Researcher: The target is a bacterial protein containing a DUF1971 domain. The site spans strands, loops and a short helix, and the binder is a nanobody.

Target sequence: MTQDLVGCSLPDGLIATGSSPVFERGTLPAALQQEHSLAEGFWAVLHVLAGSVRFEDLQTGEIRRISAPGRQVICPLAPHRLIADGQFRCRIDFFKSPISEPG

Starting nanobody: EVQLVESGGGLVQPGGSLTLSCAASGSIFNINRMAWYRQAPGKKRELVAGINTQGRTRYMDSVKGRFTISRDNAKNSVYLQMNSLRAEDTAVYYCAAYEKLGFFNLIYWGQGTLVTVSS

Modelled complex:
Amino acid sequence: MTQDLVGCSLPDGLIATGSSPVFERGTLPAALQQEHSLAEGFWAVLHVLAGSVRFEDLQTGEIRRISAPGRQVICPLAPHRLIADGQFRCRIDFFKSPISEPG
Amino acid sequence: EVQLVESGGGLVQPGGSLTLSCAASGSIFNINRMAWYRQAPGKKRELVAGINTQGRTRYMDSVKGRFTISRDNAKNSVYLQMNSLRAEDTAVYYCAAYEKLGFFNLIYWGQGTLVTVSS
């Protein structure tokens, strides 16, 4: 049984690294609409501020509609894409693992 | 748009060998690393081998000494030579390309190629 992407959670202790602009249907980057993942050590939270966007978990094939006010945690290495087939406003917040580096 | 074209998967007996190939094309100026991942049923996708633009490599422990990743920088292509294959190597193998796009640290994926190790 493959793990459900929507079951991943944002760990405590991550470092917030920034936020995207607010995206709408016409400004959502094409890279987010093709299959992609965040690299190891990086998390994000998608915030749907108005309308809805669909989130496809490409590991399981499940598609969910995230309607405002809504959020979706995105874990590292989880293959996914956004499907922008309606009106929406969304923002993505970024986080990383603290890097424990000697010296 | 980044496109990854994979080839080389198939059915092979234990102890056998396969070579996987992957070429990246499209908007590739900011691709800084390429890798092979694999995913067996019921398991998470895991890094098998990676290579950066300078040729530095890394491998998961269970494939060290059996698999070799290499690249052709002129073609933006990577290869995975898989030797001494075992049943536990059975998986869909995915080519991966890494890009930094602002705050995004993205991995793009190919569609995958199935490797089956079975007698």
């Amino acid at each position: 049984m493959t793990q459900d992407l929507v079951g991943c959670s944002l760990p405590d202790g991550l470092i917030a690294t920034g936020s995207s602009p607010v995206f709408e249907r016409g400004t959502l980057p094409a890279a987010l609409q093709q299959e992609h993942s965040l690299a190891e050590g990086f998390w994000a939270v998608l915030h749907v501020l108005a309308g809805s966007v669909r989130f496809e978990d490409l590991q399981t094939g499940e598609i969910r509609r995230i309607s405002a006010p809504g959020r979706q945690v995105i874990c590292p290495l989880a293959p996914h894409r956004l499907i922008a087939d309606g009106q929406f406003r969304c923002r993505i917040d970024f986080f990383k693992s603290p890097i424990s580096e000697p010296g | 748009e980044v496109q990854l074209v994979e080839s080389g998967g198939g059915l092979v007996q234990p102890g056998g060998s396969l070579t996987l190939s992957c070429a990246a094309s499209g908007s590739i100026f900011n691709i800084n690393r390429m890798a092979w991942y694999r995913q067996a049923p019921g398991k998470k996708r895991e890094l098998v081998a990676g290579i950066n633009t300078q040729g530095r490599t890394r491998y998961m422990d269970s494939v060290k000494g059996r698999f070799t990743i290499s690249r052709d920088n002129a073609k933006n292509s990577v290869y995975l030579q898989m030797n001494s294959l075992r049943a536990e190597d059975t998986a869909v193998y995915y080519c991966a390309a890494y890009e930094k796009l602002g705050f995004f640290n993205l991995i793009y994926w190919g569609q995958g190629t199935l490797v089956t190790v079975s007698s």

How do they meet?

Modeller: Structures and binding effects alike come from a model's predictions, not from measurements. Numbering runs sequentially along each chain, without an antibody scheme. The nanobody's CDR3 loop makes most of the contact, with its Asn105 and Ile107 forming backbone-to-backbone hydrogen bonds to target Ala39 and Ser37.

Researcher: The first trial is Y98F+F104L+L106Q+I107Y. Binder Tyr98, Leu106 and Ile107 lie along the target's His36 to Ala39 stretch, while Phe104 sits against target Phe23, Leu32, Ile92 and Phe94. What happens?

Modeller: Predicted binding is much weaker, and no reliable pose emerges. No single replacement can be blamed.

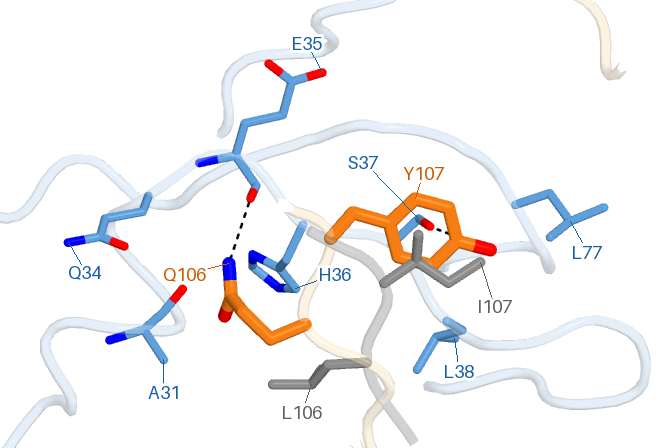
Binder replacements I107Y+L106Q beside target His36, Ser37 and Leu38, with old side chains gray, new ones orange and target residues blue. Only one of the repeated predictions is pictured each time, with dashes for its possible hydrogen bonds; the description keeps to bonds found in a majority of the models.

Researcher: What about F104G alone, removing the ring from that hydrophobic patch around target Phe23 and Leu32?

Modeller: It gives weaker predicted binding. The glycine only grazes target Phe94, and binder Phe103 moves from target Thr17 and Gly18 to Ser20 and Phe23. That shift probably makes up only part of the lost nonpolar contact.

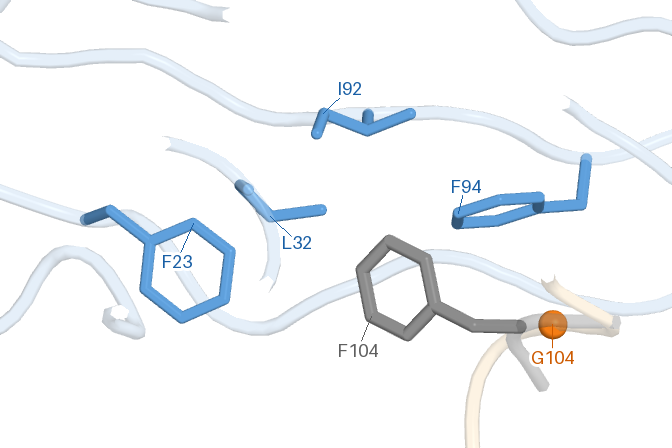
F104G with target Phe23, Leu32, Ile92 and Phe94.

Researcher: Next is N30S+F103L+F104G+L106P. Both binder phenylalanines touch target Phe94, Leu106 brushes target His36, and Asn30 in CDR1 has no lasting contact.

Modeller: Binding is predicted to be much weaker, with no dependable placement. Losing both rings may matter, as may proline's backbone constraint, but their effects are not separated.

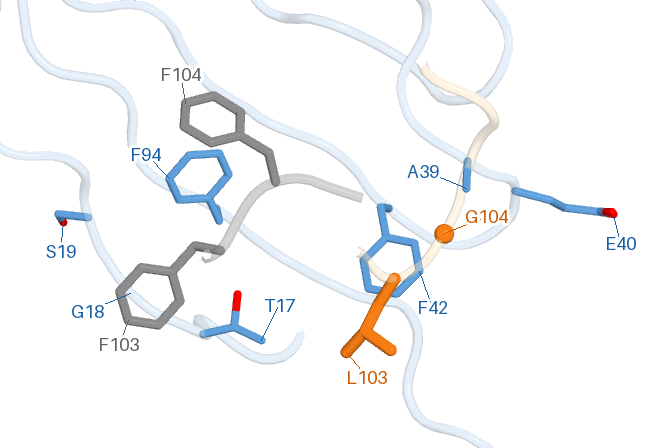
F103L+F104G laid onto the earlier pose, near target Thr17, Gly18 and Phe94.

Researcher: And N105Q? Binder Asn105 bonds to the backbone of target Ala39 and rests against Phe42.

Modeller: Predicted binding becomes much weaker, and the pose is uncertain. Glutamine adds just one methylene, and the contacts do not explain so large an effect.

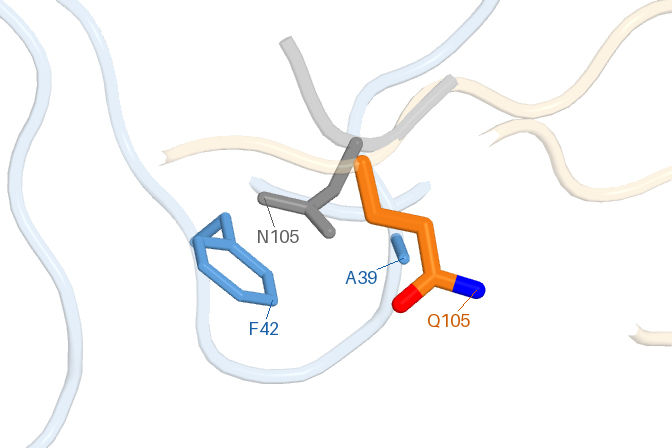
N105Q beside target Ala39 and Phe42.

Researcher: How does F29S+L101F+F103G+N105W fare? Binder Phe29 has no steady partner, Leu101 grazes target Ala31, Phe103 covers target Thr17, Gly18 and Phe94, and Asn105 meets target Ala39 and Phe42.

Modeller: The prediction is much weaker binding, without a trustworthy pose to interpret. The starting design remains the current lead.

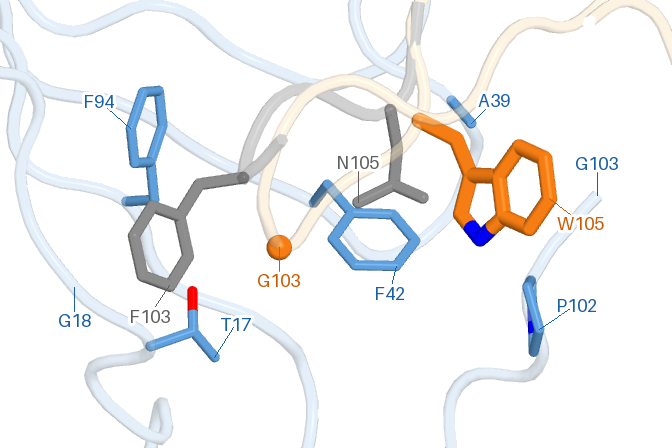
N105W+F103G near target Thr17, Ala39, Phe42 and Phe94.

Researcher: Then comes L101N+F104Y+I107M+Y108R. Besides binder Leu101 and Phe104, it changes Ile107, bonded to target Ser37, and Tyr108, which lies against target Ala31, Gln34 and His36.

Modeller: Computed binding is weaker, and the nanobody docks differently. Its Tyr104 meets target Ala31 and His36, Met107 pairs with the backbone of target Glu35, and Asn101 and Arg108 find no stable partners. Moving the ring off the hydrophobic patch may be part of the cost.

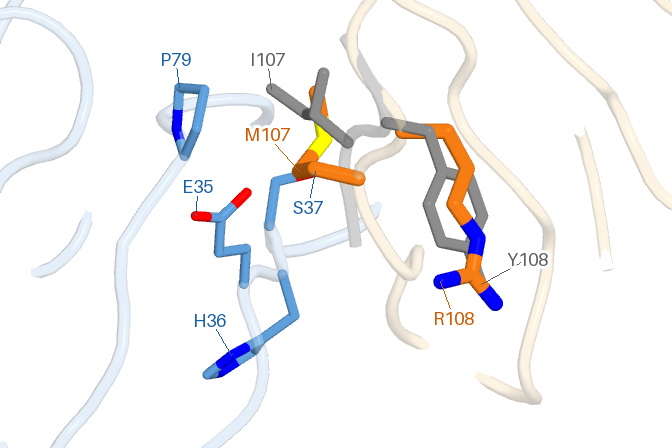
I107M+Y108R near target Glu35, His36, Ser37 and Pro79, with the old binder laid onto the new pose.

Researcher: What does I107V do alone? The isoleucine's side chain touches target Leu38 and Ala39.

Modeller: Predicted binding is about the same, so it is not kept. Valine preserves the backbone bond to target Ser37 and contacts Ser37 and Ala39, suggesting that a smaller branched side chain suffices.

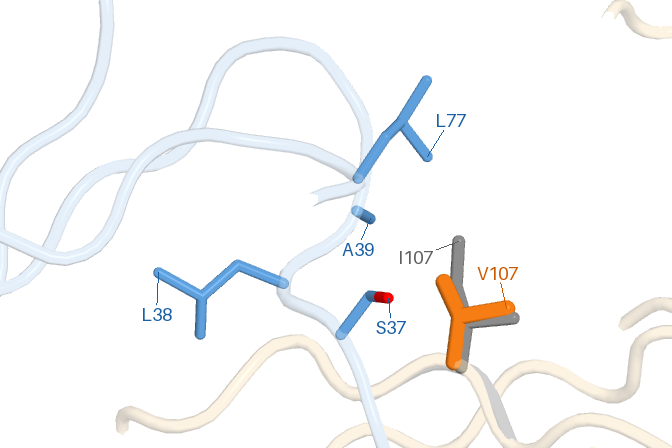
I107V with target Ser37, Leu38, Ala39 and Leu77.

Researcher: Consider Q54E+R58K+F103V+F104G. Binder Gln54 and Arg58 in CDR2 make no regular contact, while the phenylalanines surround target Phe94.

Modeller: Much weaker binding is predicted, and the placement is unreliable. Plausibly, valine and glycine leave too little nonpolar surface when no other ring takes over.

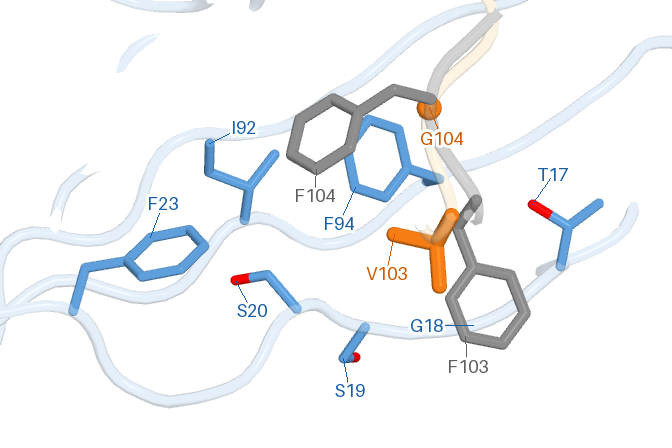
F103V+F104G near target Thr17, Phe23, Ile92 and Phe94.

Researcher: And L101I+F104P+L106D+Y108L? Binder Leu101 and Leu106 touch the target lightly, Phe104 occupies the hydrophobic patch, and Tyr108 leans on target Ala31, Gln34 and His36.

Modeller: Modelled binding is much weaker, with no credible pose. Lost aromatic contact, a constrained backbone and a new charge could each contribute.

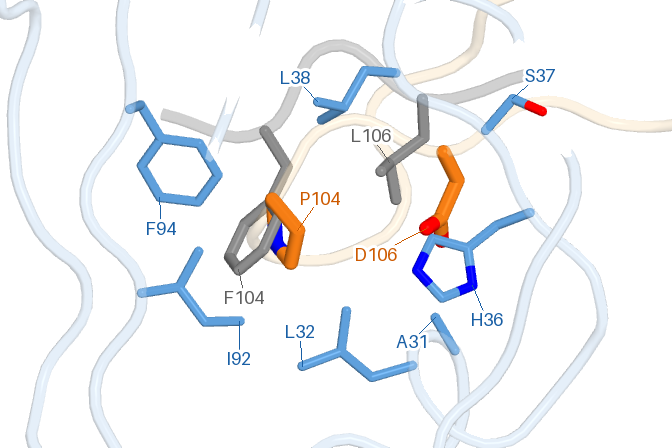
F104P+L106D near target Leu32, His36, Leu38 and Phe94.

Researcher: The next trial is L101F+F103G+F104G+N105Q. Binder Leu101 skims target Ala31, the phenylalanines cover the region around target Phe94, and Asn105 pairs with target Ala39.

Modeller: Predicted binding is stronger, and this becomes the current lead. Binder Phe101 settles against target Pro29, Leu32 and Phe94, while the backbone of Gly103 hydrogen-bonds to target Thr17. Binder Gly104 makes only faint contact, and Gln105 retains the bond to target Ala39 and the contact with Phe42.

F104G and N105Q each weaken predicted binding alone, so context matters. Perhaps the new ring takes over the hydrophobic patch while the flexible glycines let the loop rearrange.

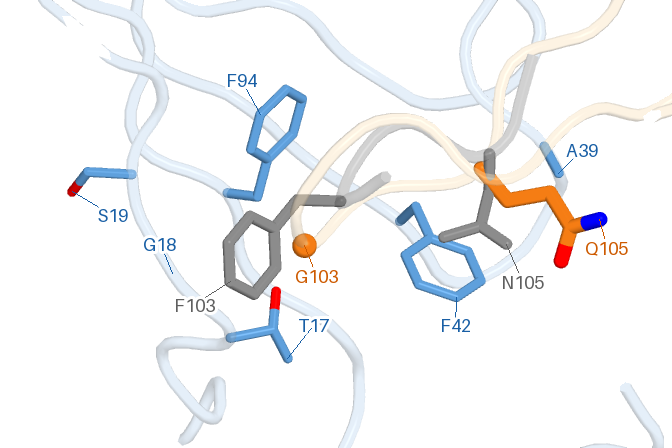
N105Q+F103G with target Thr17, Ala39, Phe42 and Phe94.

Researcher: On that lead, what about Q105W, where the glutamine meets target Ala39 and Phe42?

Modeller: Predicted binding is essentially unchanged, and glutamine stays. Tryptophan keeps the backbone bond and touches target Phe42 and Pro102, apparently for no net gain.

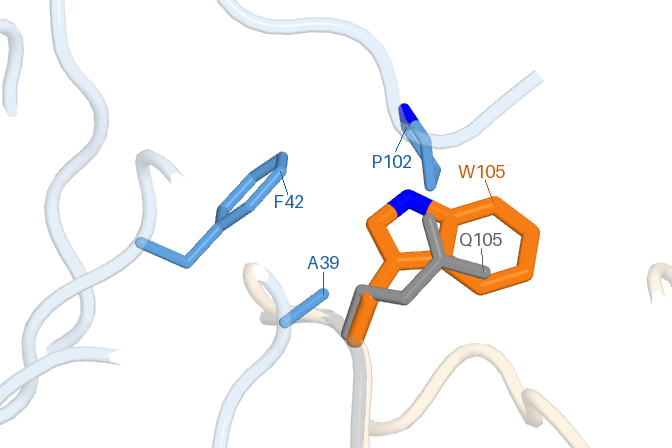
Q105W beside target Ala39, Phe42 and Pro102.

Researcher: Next, F101L+G104A+Q105I+I107P changes the ring on target Leu32 and Phe94, the glycine near target Phe42, and the residues bonded to target Ala39 and Ser37.

Modeller: That leaves predicted binding much weaker and the pose unresolved. Proline lacks a backbone NH and could disrupt pairing with target Ser37, though the other replacements may matter too.

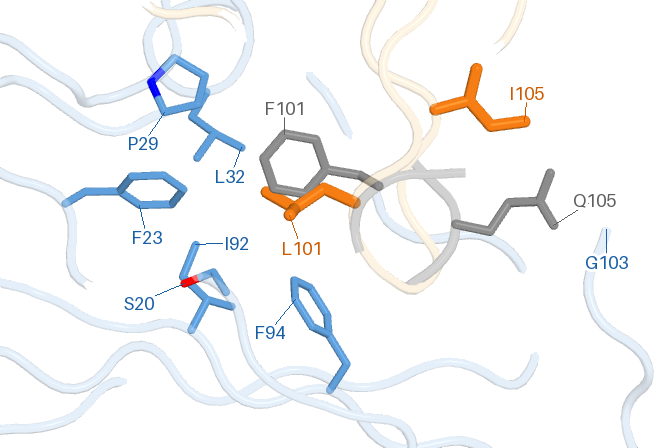
F101L+Q105I near target Phe23, Pro29, Leu32 and Phe94.

Researcher: What of Y98R+G104Y+I107L+Y108R? Binder Tyr98 touches target Ala39, Gly104 brushes target Phe42 and Phe94, Ile107 pairs with target Ser37, and Tyr108 meets target Ala31, Gln34 and His36.

Modeller: Binding comes out much weaker in the prediction, and the pose shifts. Binder Tyr104 lodges among target Leu32, His36, Leu38 and Phe94 and hydrogen-bonds to His80. However, binder Arg98 and Leu107 lose steady contact, Arg108 hardly reaches the target, and the bond to target Thr17 disappears. One well-connected side chain seemingly cannot offset losses across the interface.

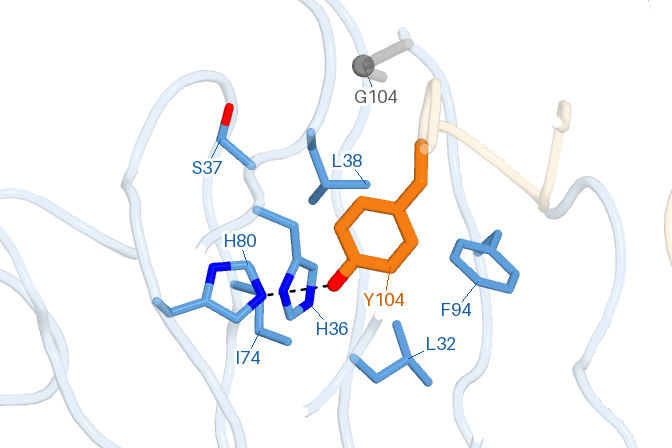
G104Y among target Leu32, His36, His80 and Phe94, with the old binder laid onto the new pose.

Researcher: And G102Y? Binder Gly102 has no consistent contact.

Modeller: This yields stronger predicted binding and joins the current lead. The tyrosine lies against target Ser20, Pro21, Phe23 and Phe94. Aromatic rings fit well against proline and phenylalanine, so it probably extends the covered hydrophobic surface.

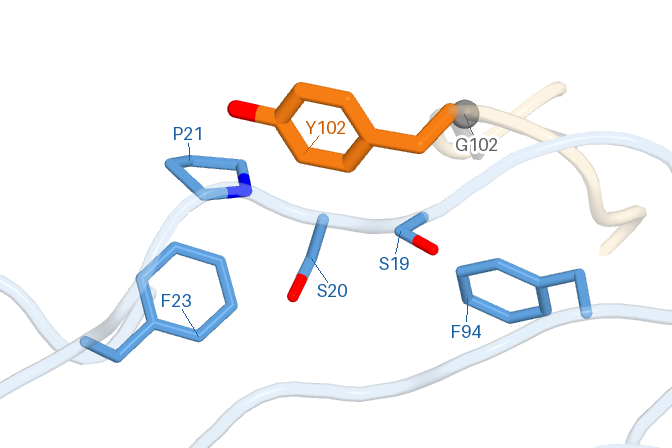
G102Y with target Ser20, Pro21, Phe23 and Phe94.

Researcher: Now take I28T+R33I+R58K+Y98E. Binder Ile28 and Arg33 have no steady contact, Arg58 grazes target Glu101, and Tyr98 rests on target Ala39.

Modeller: Binding is predicted to be stronger, and all four replacements carry forward. Binder Thr28, Ile33 and Lys58 make no lasting contact, and Glu98 only brushes target Ala39. The contacts do not explain the gain.

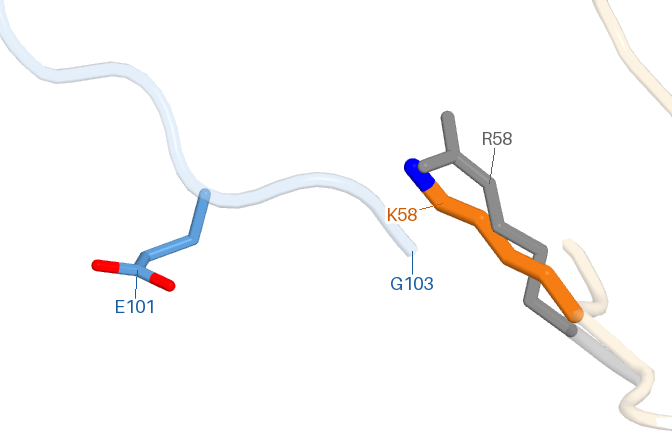
R58K with target Glu101 and Gly103.

Researcher: What happens with Q105Y? The glutamine still pairs with target Ala39 and touches Phe42.

Modeller: Predicted binding is weaker, so glutamine remains. Tyrosine keeps the backbone bond and meets target Phe42 and Pro102. Tryptophan does the same without penalty in an earlier lead, so the reason is unclear.

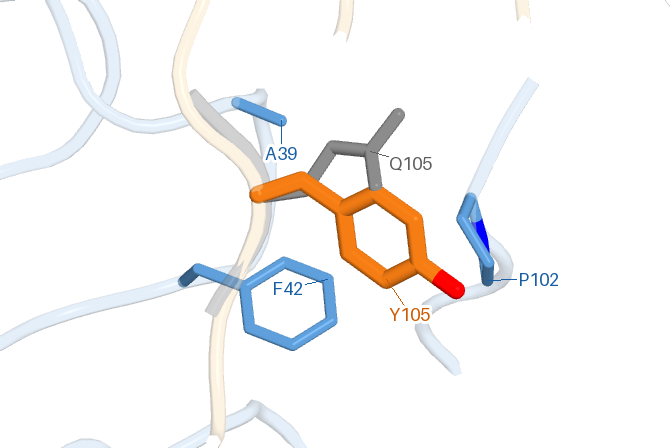
Q105Y beside target Ala39, Phe42 and Pro102.

Researcher: Which design is best overall?

Modeller: It carries I28T+R33I+R58K+Y98E+L101F+G102Y+F103G+F104G+N105Q. Its predicted binding is much stronger than the starting design's, and its interface is modelled with confidence.

Final nanobody: EVQLVESGGGLVQPGGSLTLSCAASGSTFNINIMAWYRQAPGKKRELVAGINTQGRTKYMDSVKGRFTISRDNAKNSVYLQMNSLRAEDTAVYYCAAEEKFYGGQLIYWGQGTLVTVSS

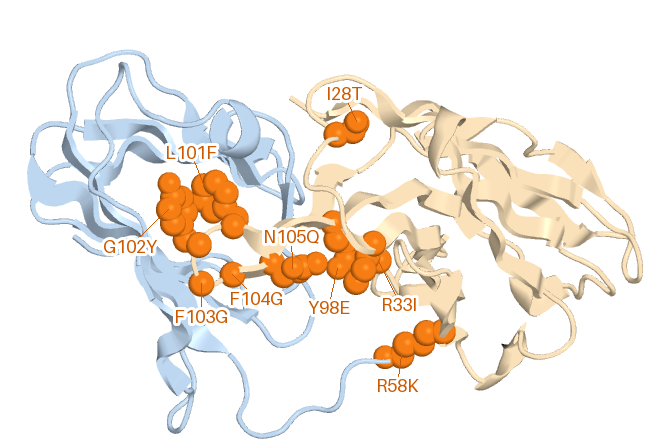
The final complex, with the target pale blue, the binder pale orange and side chains that differ from the start as orange spheres.

Researcher: What does this target want from a binder?

Modeller: The predictions favor aromatic cover over target Phe23, Leu32 and Phe94, here from binder Phe101 and Tyr102, followed by glycines at 103 and 104, the first bonding to target Thr17. They also favor backbone pairing from binder positions 105 and 107 to target Ala39 and Ser37. Glutamine suits 105 in the remodelled loop, and isoleucine suits 107, where valine does about as well in the starting loop. Binder Tyr108, Trp109 and the N-terminus add contacts along target Gln34 to Ser37.

They disfavor removing the loop's rings without supplying another, and tyrosine at 105. Variants with proline in CDR3 or tyrosine at 104 also show weaker predicted binding, although those replacements appear only in combinations.